Scientist: What surface does this minibinder cover on its target, a DUF664 domain-containing protein from Propionibacteriaceae?

Colleague: An aromatic stretch of helix, a patch of proline and tryptophan, and neighbouring loops and charged helical residues. All structures and binding outcomes here are computed, and none comes from an experiment.

Scientist: The target sequence is: MLKPDTYTESAALVGYLDDQLQALRTAAHGLTDEQARATPLRSALSIGALLKHVASICEAYADAAAGLPPRDDRFEAYFENLQMLPGDTLEAVRERFDAAVPPYLAAVAAADLDAETLEDPAPWFGLTERMPANKRFRLLHHVEEFARHAGHADIIREELDGATAGSLLLAVQGLPGNAFLQPWTPLGDA

The binder starts as: MNFFRNANSGNRKEQIKEARKDFKKYLEEEEEKAKKAGMSEEERKKMLDLLKLQFIGWVKILFVF

The two are predicted to dock like this:
């Protein structure tokens, strides 16, 4: 969680985005490939798919900030990133996610929030063309999306093995327990 | 354009898979119509790219991606 303090707008955006990205990463801590691939609820969501999907968003933003053109295979890549493909492992997906985050946050920290963007069509509003907006709009949408997906991952994790976000966070950070909360451990020697 | 009319039934993974198949066929049909209407290759590509982005938008809304 982001510590309460006085922030500039840019620092608050970076702080909340980093916080939600780490919450999503934490939900995968200690899972097997089978658990990361599983869709144990009625939705099509899995923790591995959520990591891939969010990593692809971070990569696209950082690439654009570095002046790279959009991918020609963007449509197919979108659906490939909504699932763990047969050759994917959680280790590889986590490595991709971890590599994507630092350049993304650096690009966010450097962003001119008033700069114009072209957003994808929003057909549920009857907007069938790309629409002008700004980086402020896009990055606030990233906060909204990453937070929702971290919440999805937390609920999926509880369904898989009963682990909760707080205990997983203590384990990932190497922090001791207290009267209210103990760090998550795999089922090991008693 | 009602690729998701059965979204309230069946398995979510299968719903997305079926919708993608139907959309692929729709894109092929729309490109053929555009060719017959005399649209340039560049204009057809822009049209198809917009249709793809609109489809992704619906997937995001309907399946919480």
């Amino acid at each position: 969680m982001l510590k309460p303090d006085t922030y500039t707008e840019s620092a608050a955006l970076v702080g909340y985005l980093d916080d939600q990205l780490q919450a999503l990463r934490t939900a995968a801590h200690g899972l097997t490939d089978e658990q990361a691939r599983a869709t144990p609820l009625r939705s099509a969501l899995s923790i591995g798919a959520l990591l891939k999907h969010v990593a692809s968003i971070c990569e696209a933003y950082a690439d654009a900030a570095a002046g790279l053109p959009p991918r020609d295979d963007r449509f197919e890549a979108y659906f490939e990133n909504l699932q763990m493909l047969p050759g994917d492992t959680l280790e590889a997906v986590r490595e991709r996610f971890d590599a994507a985050v630092p350049p993304y946050l650096a690009a966010v920290a450097a962003a001119d929030l008033d700069a114009e963007t072209l957003e994808d069509p929003a057909p549920w509003f009857g907007l069938t063309e790309r629409m002008p907006a700004n980086k402020r709009f896009r990055l606030l949408h990233h906060v909204e999306e990453f937070a929702r997906h971290a919440g999805h991952a937390d609920i999926i994790r509880e369904e898989l093995d009963g682990a909760t976000a707080g205990s997983l966070l203590l384990a990932v950070q190497g922090l001791p327990g207290n009267a209210f909360l103990q760090p998550w451990t795999p089922l090991g020697d008693a | 354009m009602n690729f998701f009319r059965n979204a309230n039934s069946g398995n979510r993974k299968e719903q997305i898979k079926e919708a993608r198949k139907d959309f692929k066929k729709y894109l092929e049909e729309e490109e053929e119509k555009a060719k017959k209407a005399g649209m340039s290759e560049e204009e057809r590509k822009k049209m198809l790219d917009l249709l793809k982005l609109q489809f992704i938008g619906w997937v995001k809304i309907l399946f919480v991606f």

The first round makes R20K/F55H/G57L/F63L in the binder. What do the original residues touch?

Colleague: Arg20 forms a salt bridge with the target's Glu76, Phe55 rests on its Phe75 and Phe79, and Gly57 and Phe63 graze its Trp124 and Leu45, respectively. The set is predicted to diminish binding sharply. No reliable pose emerges, so contacts cannot explain why.

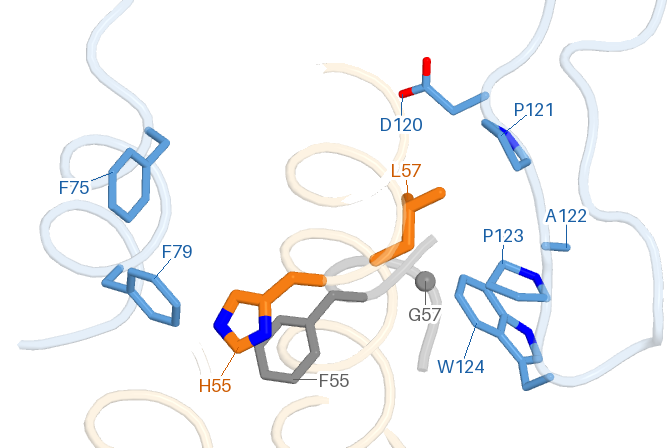
G57L and F55H near target Phe75, Phe79 and Trp124, with old side chains gray, new ones orange and target residues blue. These views use one predicted model apiece and draw its polar contacts as dashes; a bond that most other predictions lack is treated as absent in the text.

Scientist: What about K13Q/L50H/I56F/F65W?

Colleague: Lys13 hydrogen-bonds to the target's Thr39. Leu50 touches its Pro121 and Glu129, Ile56 its Phe75 and Tyr78, and Phe65 its Leu45 and Leu82. These mutations are predicted to diminish binding. Gln13 loses the hydrogen bond, and Trp65 lies among the target's Glu144, Glu145 and Arg148, perhaps too polar a setting for it.

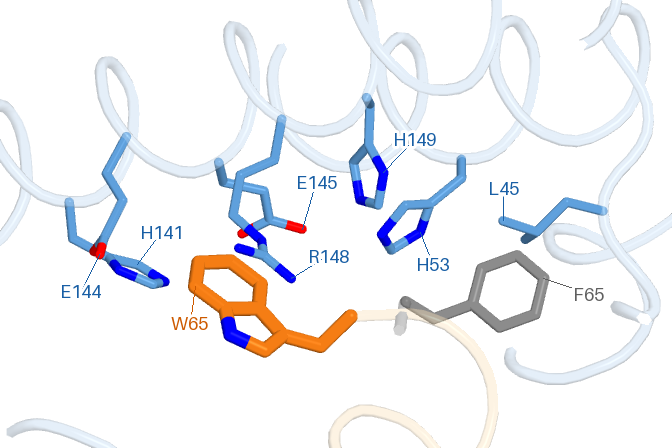
F65W with target Leu45, Glu144, Glu145 and Arg148.

Scientist: And K60D/F65R, again on the starting sequence?

Colleague: Lys60, in the second helix, leans on the target's Tyr78, while terminal Phe65 has those leucine contacts. The pair is predicted to boost binding and becomes the parent sequence. Asp60 hydrogen-bonds to Tyr78, and Arg65 forms a salt bridge with target Glu144. These gains may outweigh the like charges nearby, target Glu145 and Arg148 respectively.

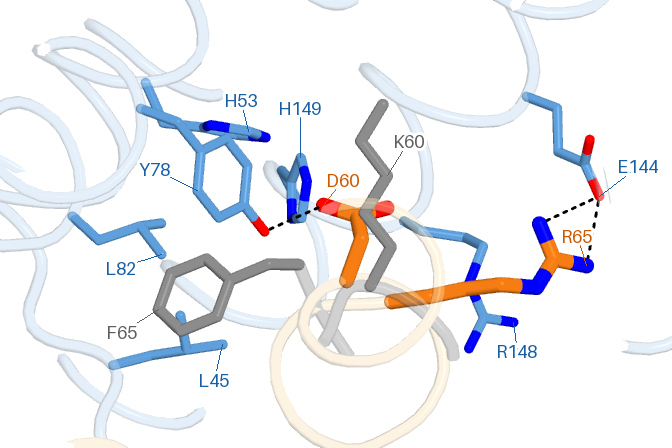
F65R and K60D with target Tyr78, Glu144 and Arg148.

Scientist: How does Q54T/V64Q compare with that parent?

Colleague: Gln54 hydrogen-bonds to the backbone of target Thr128, and Val64 sits against the target's His53 and Leu82. Predicted binding is greatly diminished. Thr54 touches target Pro123 instead, probably too short for the old bond, while polar Gln64 trades its contacts for a backbone bond to target Arg148.

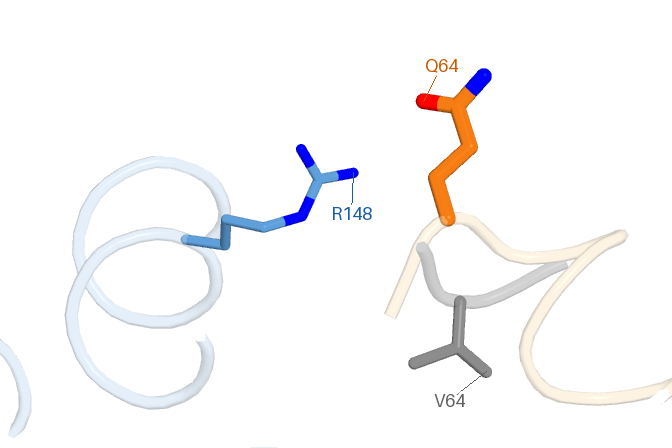
V64Q near target Arg148, with the old binder laid onto the new pose.

Scientist: What happens with R20F/I56N?

Colleague: Arg20, in the first helix, pairs with target Glu76, and Ile56 now lies against the target's Phe75, Tyr78 and Phe79. This is predicted to diminish binding. Phe20 reaches those rings but cannot form the salt bridge, and Asn56 keeps only Tyr78. Lost charge pairing or the polar asparagine could be responsible.

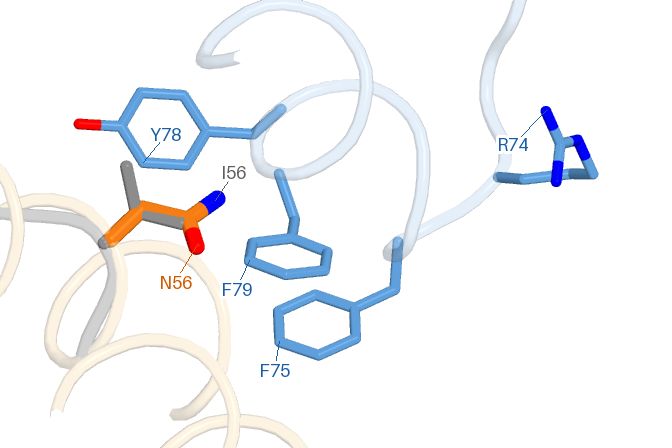
I56N with target Phe75, Tyr78 and Phe79.

Scientist: And W58I/D60K?

Colleague: Trp58 covers the target's Pro123 and Trp124, and Asp60 bonds to its Tyr78. Binding is diminished in the prediction. Ile58 no longer reaches Trp124, and Lys60 only brushes Tyr78, so both ring packing and hydrogen bonding appear to suffer.

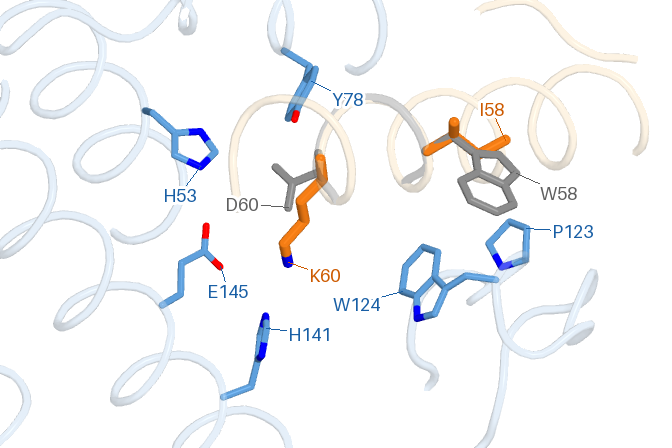
D60K and W58I with target Tyr78, Pro123 and Trp124.

Scientist: Then comes R20W/R65Y.

Colleague: These arginines form salt bridges with the target's Glu76 and Glu144, respectively. Replacing them is predicted to diminish binding. Trp20 rests on target Phe75 and Phe79, and Tyr65 hydrogen-bonds to Glu144, but neutral rings seem poor substitutes for the charges.

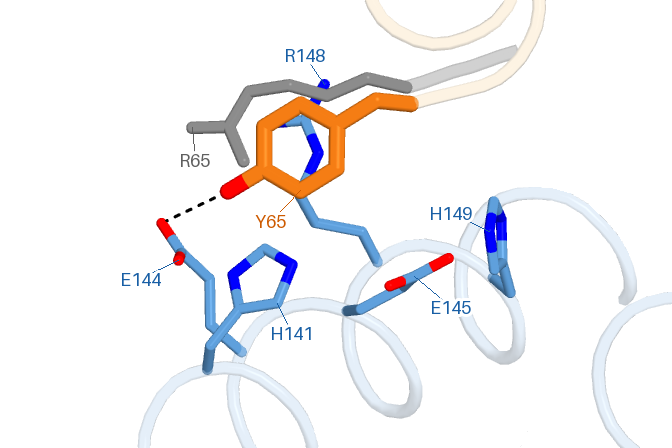
R65Y with target Glu144, Glu145 and Arg148.

Scientist: What does R12K/I56M do?

Colleague: Arg12 lies along the target's Arg42, Ser43 and Ala44 loop, and Ile56 against its aromatic helix. Predicted binding is essentially unchanged, and the parent sequence stays. Lys12 drops target Arg42 and Met56 drops target Phe79, but each preserves its predecessor's chemistry, which may be enough.

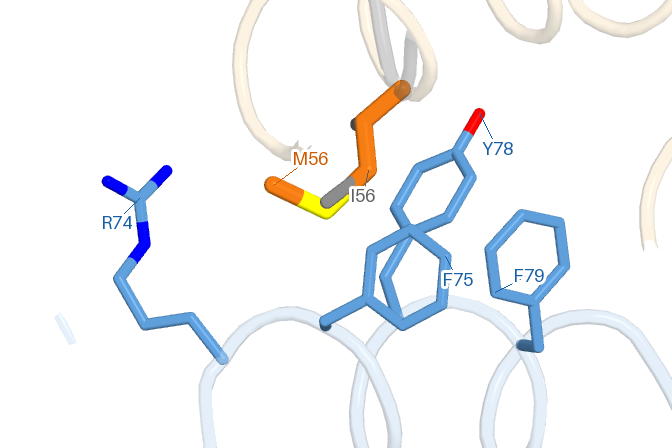
I56M with target Phe75, Tyr78 and Phe79.

Scientist: How about R12K/R20K/G57S/I61F?

Colleague: Arg12 touches that same loop, and Arg20 the target's Glu76 and Phe79. Gly57 skims its Trp124, which Ile61 contacts properly. The combination is predicted to boost binding and becomes the new parent sequence. Lys12 retains target Ser43 and Ala44, Lys20 keeps the salt bridge and adds target Phe75, and Phe61 stays on Trp124. Ser57 hydrogen-bonds to the backbone of target Pro121 and nestles against Pro123 and Trp124. That is a plausible gain, though no mutation is isolated.

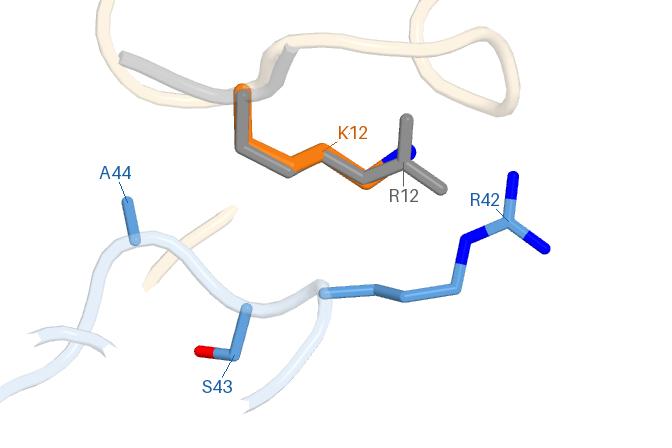
R12K with target Arg42, Ser43 and Ala44.

Scientist: From there, what of K12R/K20Q/L50Y/F55M?

Colleague: Lys12 touches the target's Ser43 and Ala44, Lys20 its Glu76, Leu50 its Glu129, and Phe55 its Phe75 and Phe79. The prediction is diminished binding. Arg12 keeps the same contacts and Tyr50 hydrogen-bonds to target Thr128, but Gln20 loses the salt bridge and Met55 loses Phe79, the likelier costs.

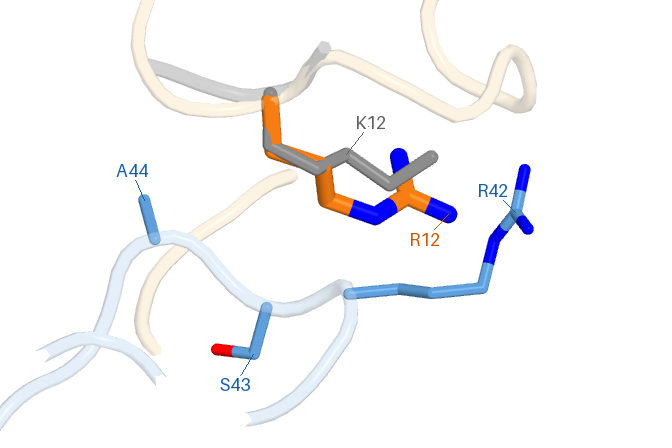
K12R with target Arg42, Ser43 and Ala44.

Scientist: And A7P/K20R/I56M/D60H?

Colleague: Ala7, in a loop, has no lasting target contact. Lys20 pairs with target Glu76, Ile56 meets the aromatic helix, and Asp60 bonds to its Tyr78. Together the mutations are predicted to diminish binding. Pro7 stays clear of the target, Arg20 loses target Phe75, and Met56 loses Phe79. Yet the salt bridge survives and His60 hydrogen-bonds to target Tyr78 and Glu145, so the contacts give no clear explanation.

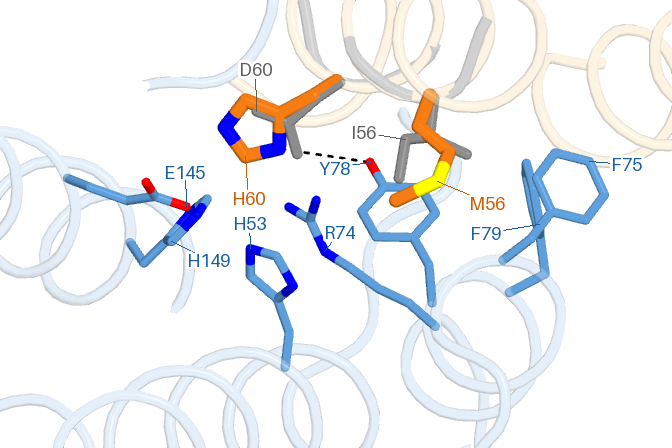
I56M and D60H with target Phe75, Tyr78, Phe79 and Glu145.

Scientist: What follows from K20R/L53F/F61Y/R65L?

Colleague: Lys20 and Arg65 pair with the target's Glu76 and Glu144, Leu53 touches its Pro121 and Arg130, and Phe61 its Trp124. This round is predicted to diminish binding substantially. Arg20, Phe53 and Tyr61 keep those partners, with Phe53 adding target Arg74. Leu65 forfeits the salt bridge and lies against target Glu145, probably a poor place for a hydrocarbon.

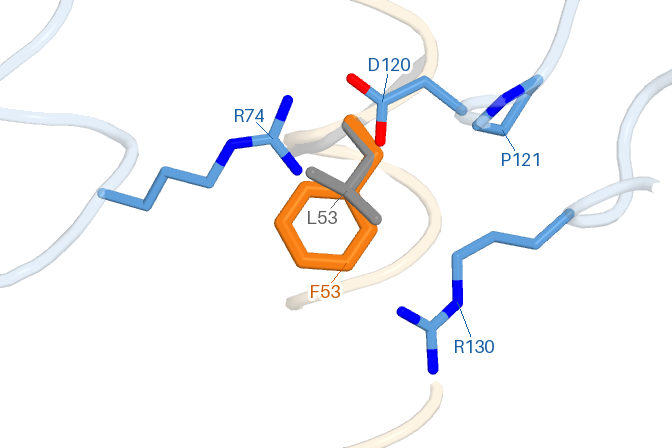
L53F with target Arg74, Pro121 and Arg130.

Scientist: What about K13F/D60V?

Colleague: Lys13 rests on the target's Thr39 and Ala44, and Asp60 bonds to its Tyr78. Modelled binding is strongly diminished, with no dependable placement of the binder. Valine's side chain cannot hydrogen-bond, but there are no contacts to confirm that as the cause.

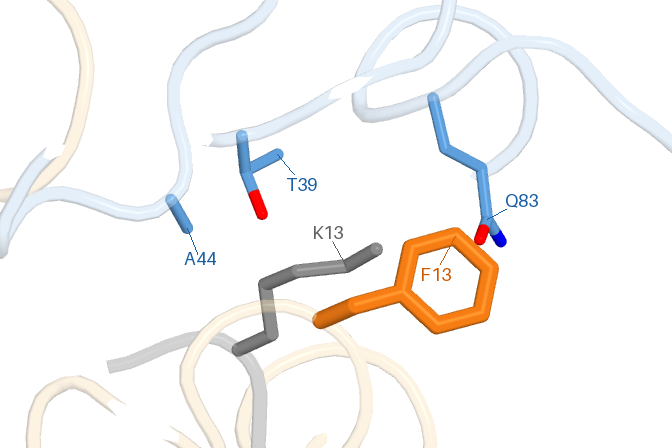
K13F with target Thr39, Ala44 and Gln83.

Scientist: And L50M/F55A/V59L/F61Y?

Colleague: Leu50 touches the target's Glu129, Phe55 its Phe75 and Phe79, Val59 its Tyr78 and Phe79, and Phe61 its Trp124. The set is predicted to diminish binding markedly. Met50 adds target Pro121 and Arg130, and Leu59 and Tyr61 keep their partners. Ala55 scarcely reaches Phe75, making the missing ring the main suspect.

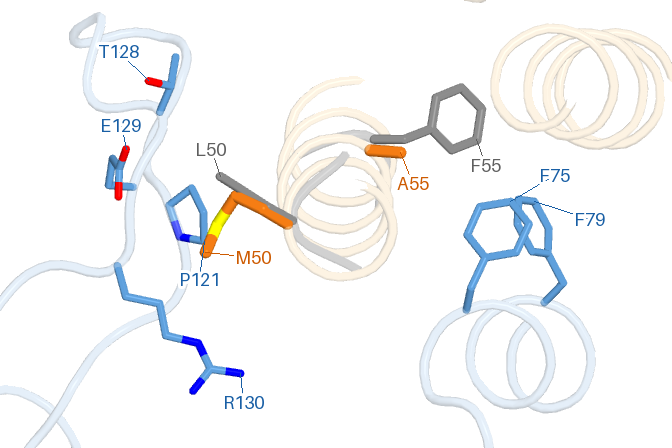
L50M and F55A with target Phe75, Phe79, Pro121 and Glu129.

Scientist: How does K24V/W58H/D60N/F61V fare?

Colleague: Lys24 touches the target's Phe75 and pairs with its Glu76, Asp60 bonds to its Tyr78, and Trp58 and Phe61 both meet its Trp124. Predicted binding is severely diminished. Losing charges and shrinking side chains may both matter, but the pose is too uncertain to tell.

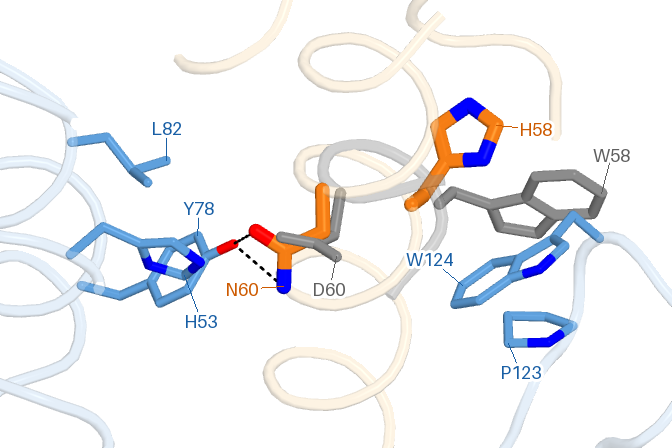
D60N and W58H with target Tyr78, Pro123 and Trp124.

Scientist: Which design comes out best overall?

Colleague: The one carrying R12K/R20K/G57S/K60D/I61F/F65R. Its modelled interface is confident, and the mutations are predicted to boost binding greatly over the start.

Its sequence is: MNFFRNANSGNKKEQIKEAKKDFKKYLEEEEEKAKKAGMSEEERKKMLDLLKLQFISWVDFLFVR

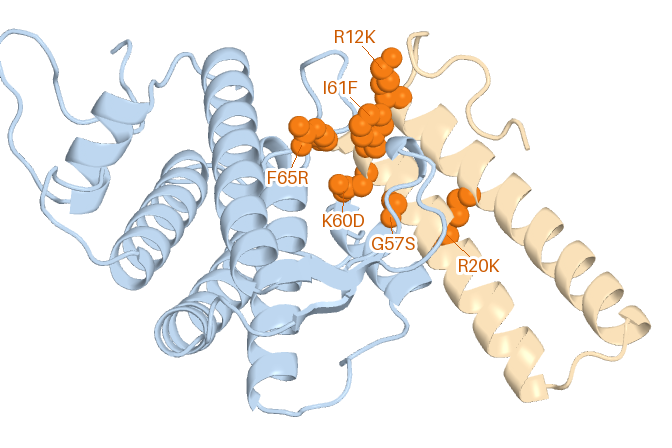
The final complex, with the target pale blue, the binder pale orange and side chains that differ from the start as orange spheres.

Scientist: So what does this target want from a binder?

Colleague: The predictions favor hydrophobic cover for the target's Phe75, Tyr78 and Phe79, supplied by binder Phe55, Val59 and isoleucine or perhaps methionine at 56. Against target Trp124 they favor the rings of Trp58 and Phe61, with small, polar Ser57 bonding to the nearby backbone. Binder Gln54 reaches the backbone of target Thr128, Asp60 bonds to Tyr78, and Val64 covers His53 and Leu82. Positive side chains at binder positions 20, 24 and 65 suit the target's Glu76 and Glu144.

Because mutations always come in groups, these individual preferences are inferences. The predictions argue against shrinking Phe55 or Trp58, replacing Asp60, putting polar residues at 56 or 64, and trading the salt bridges for neutral side chains, even ones that touch more of the target.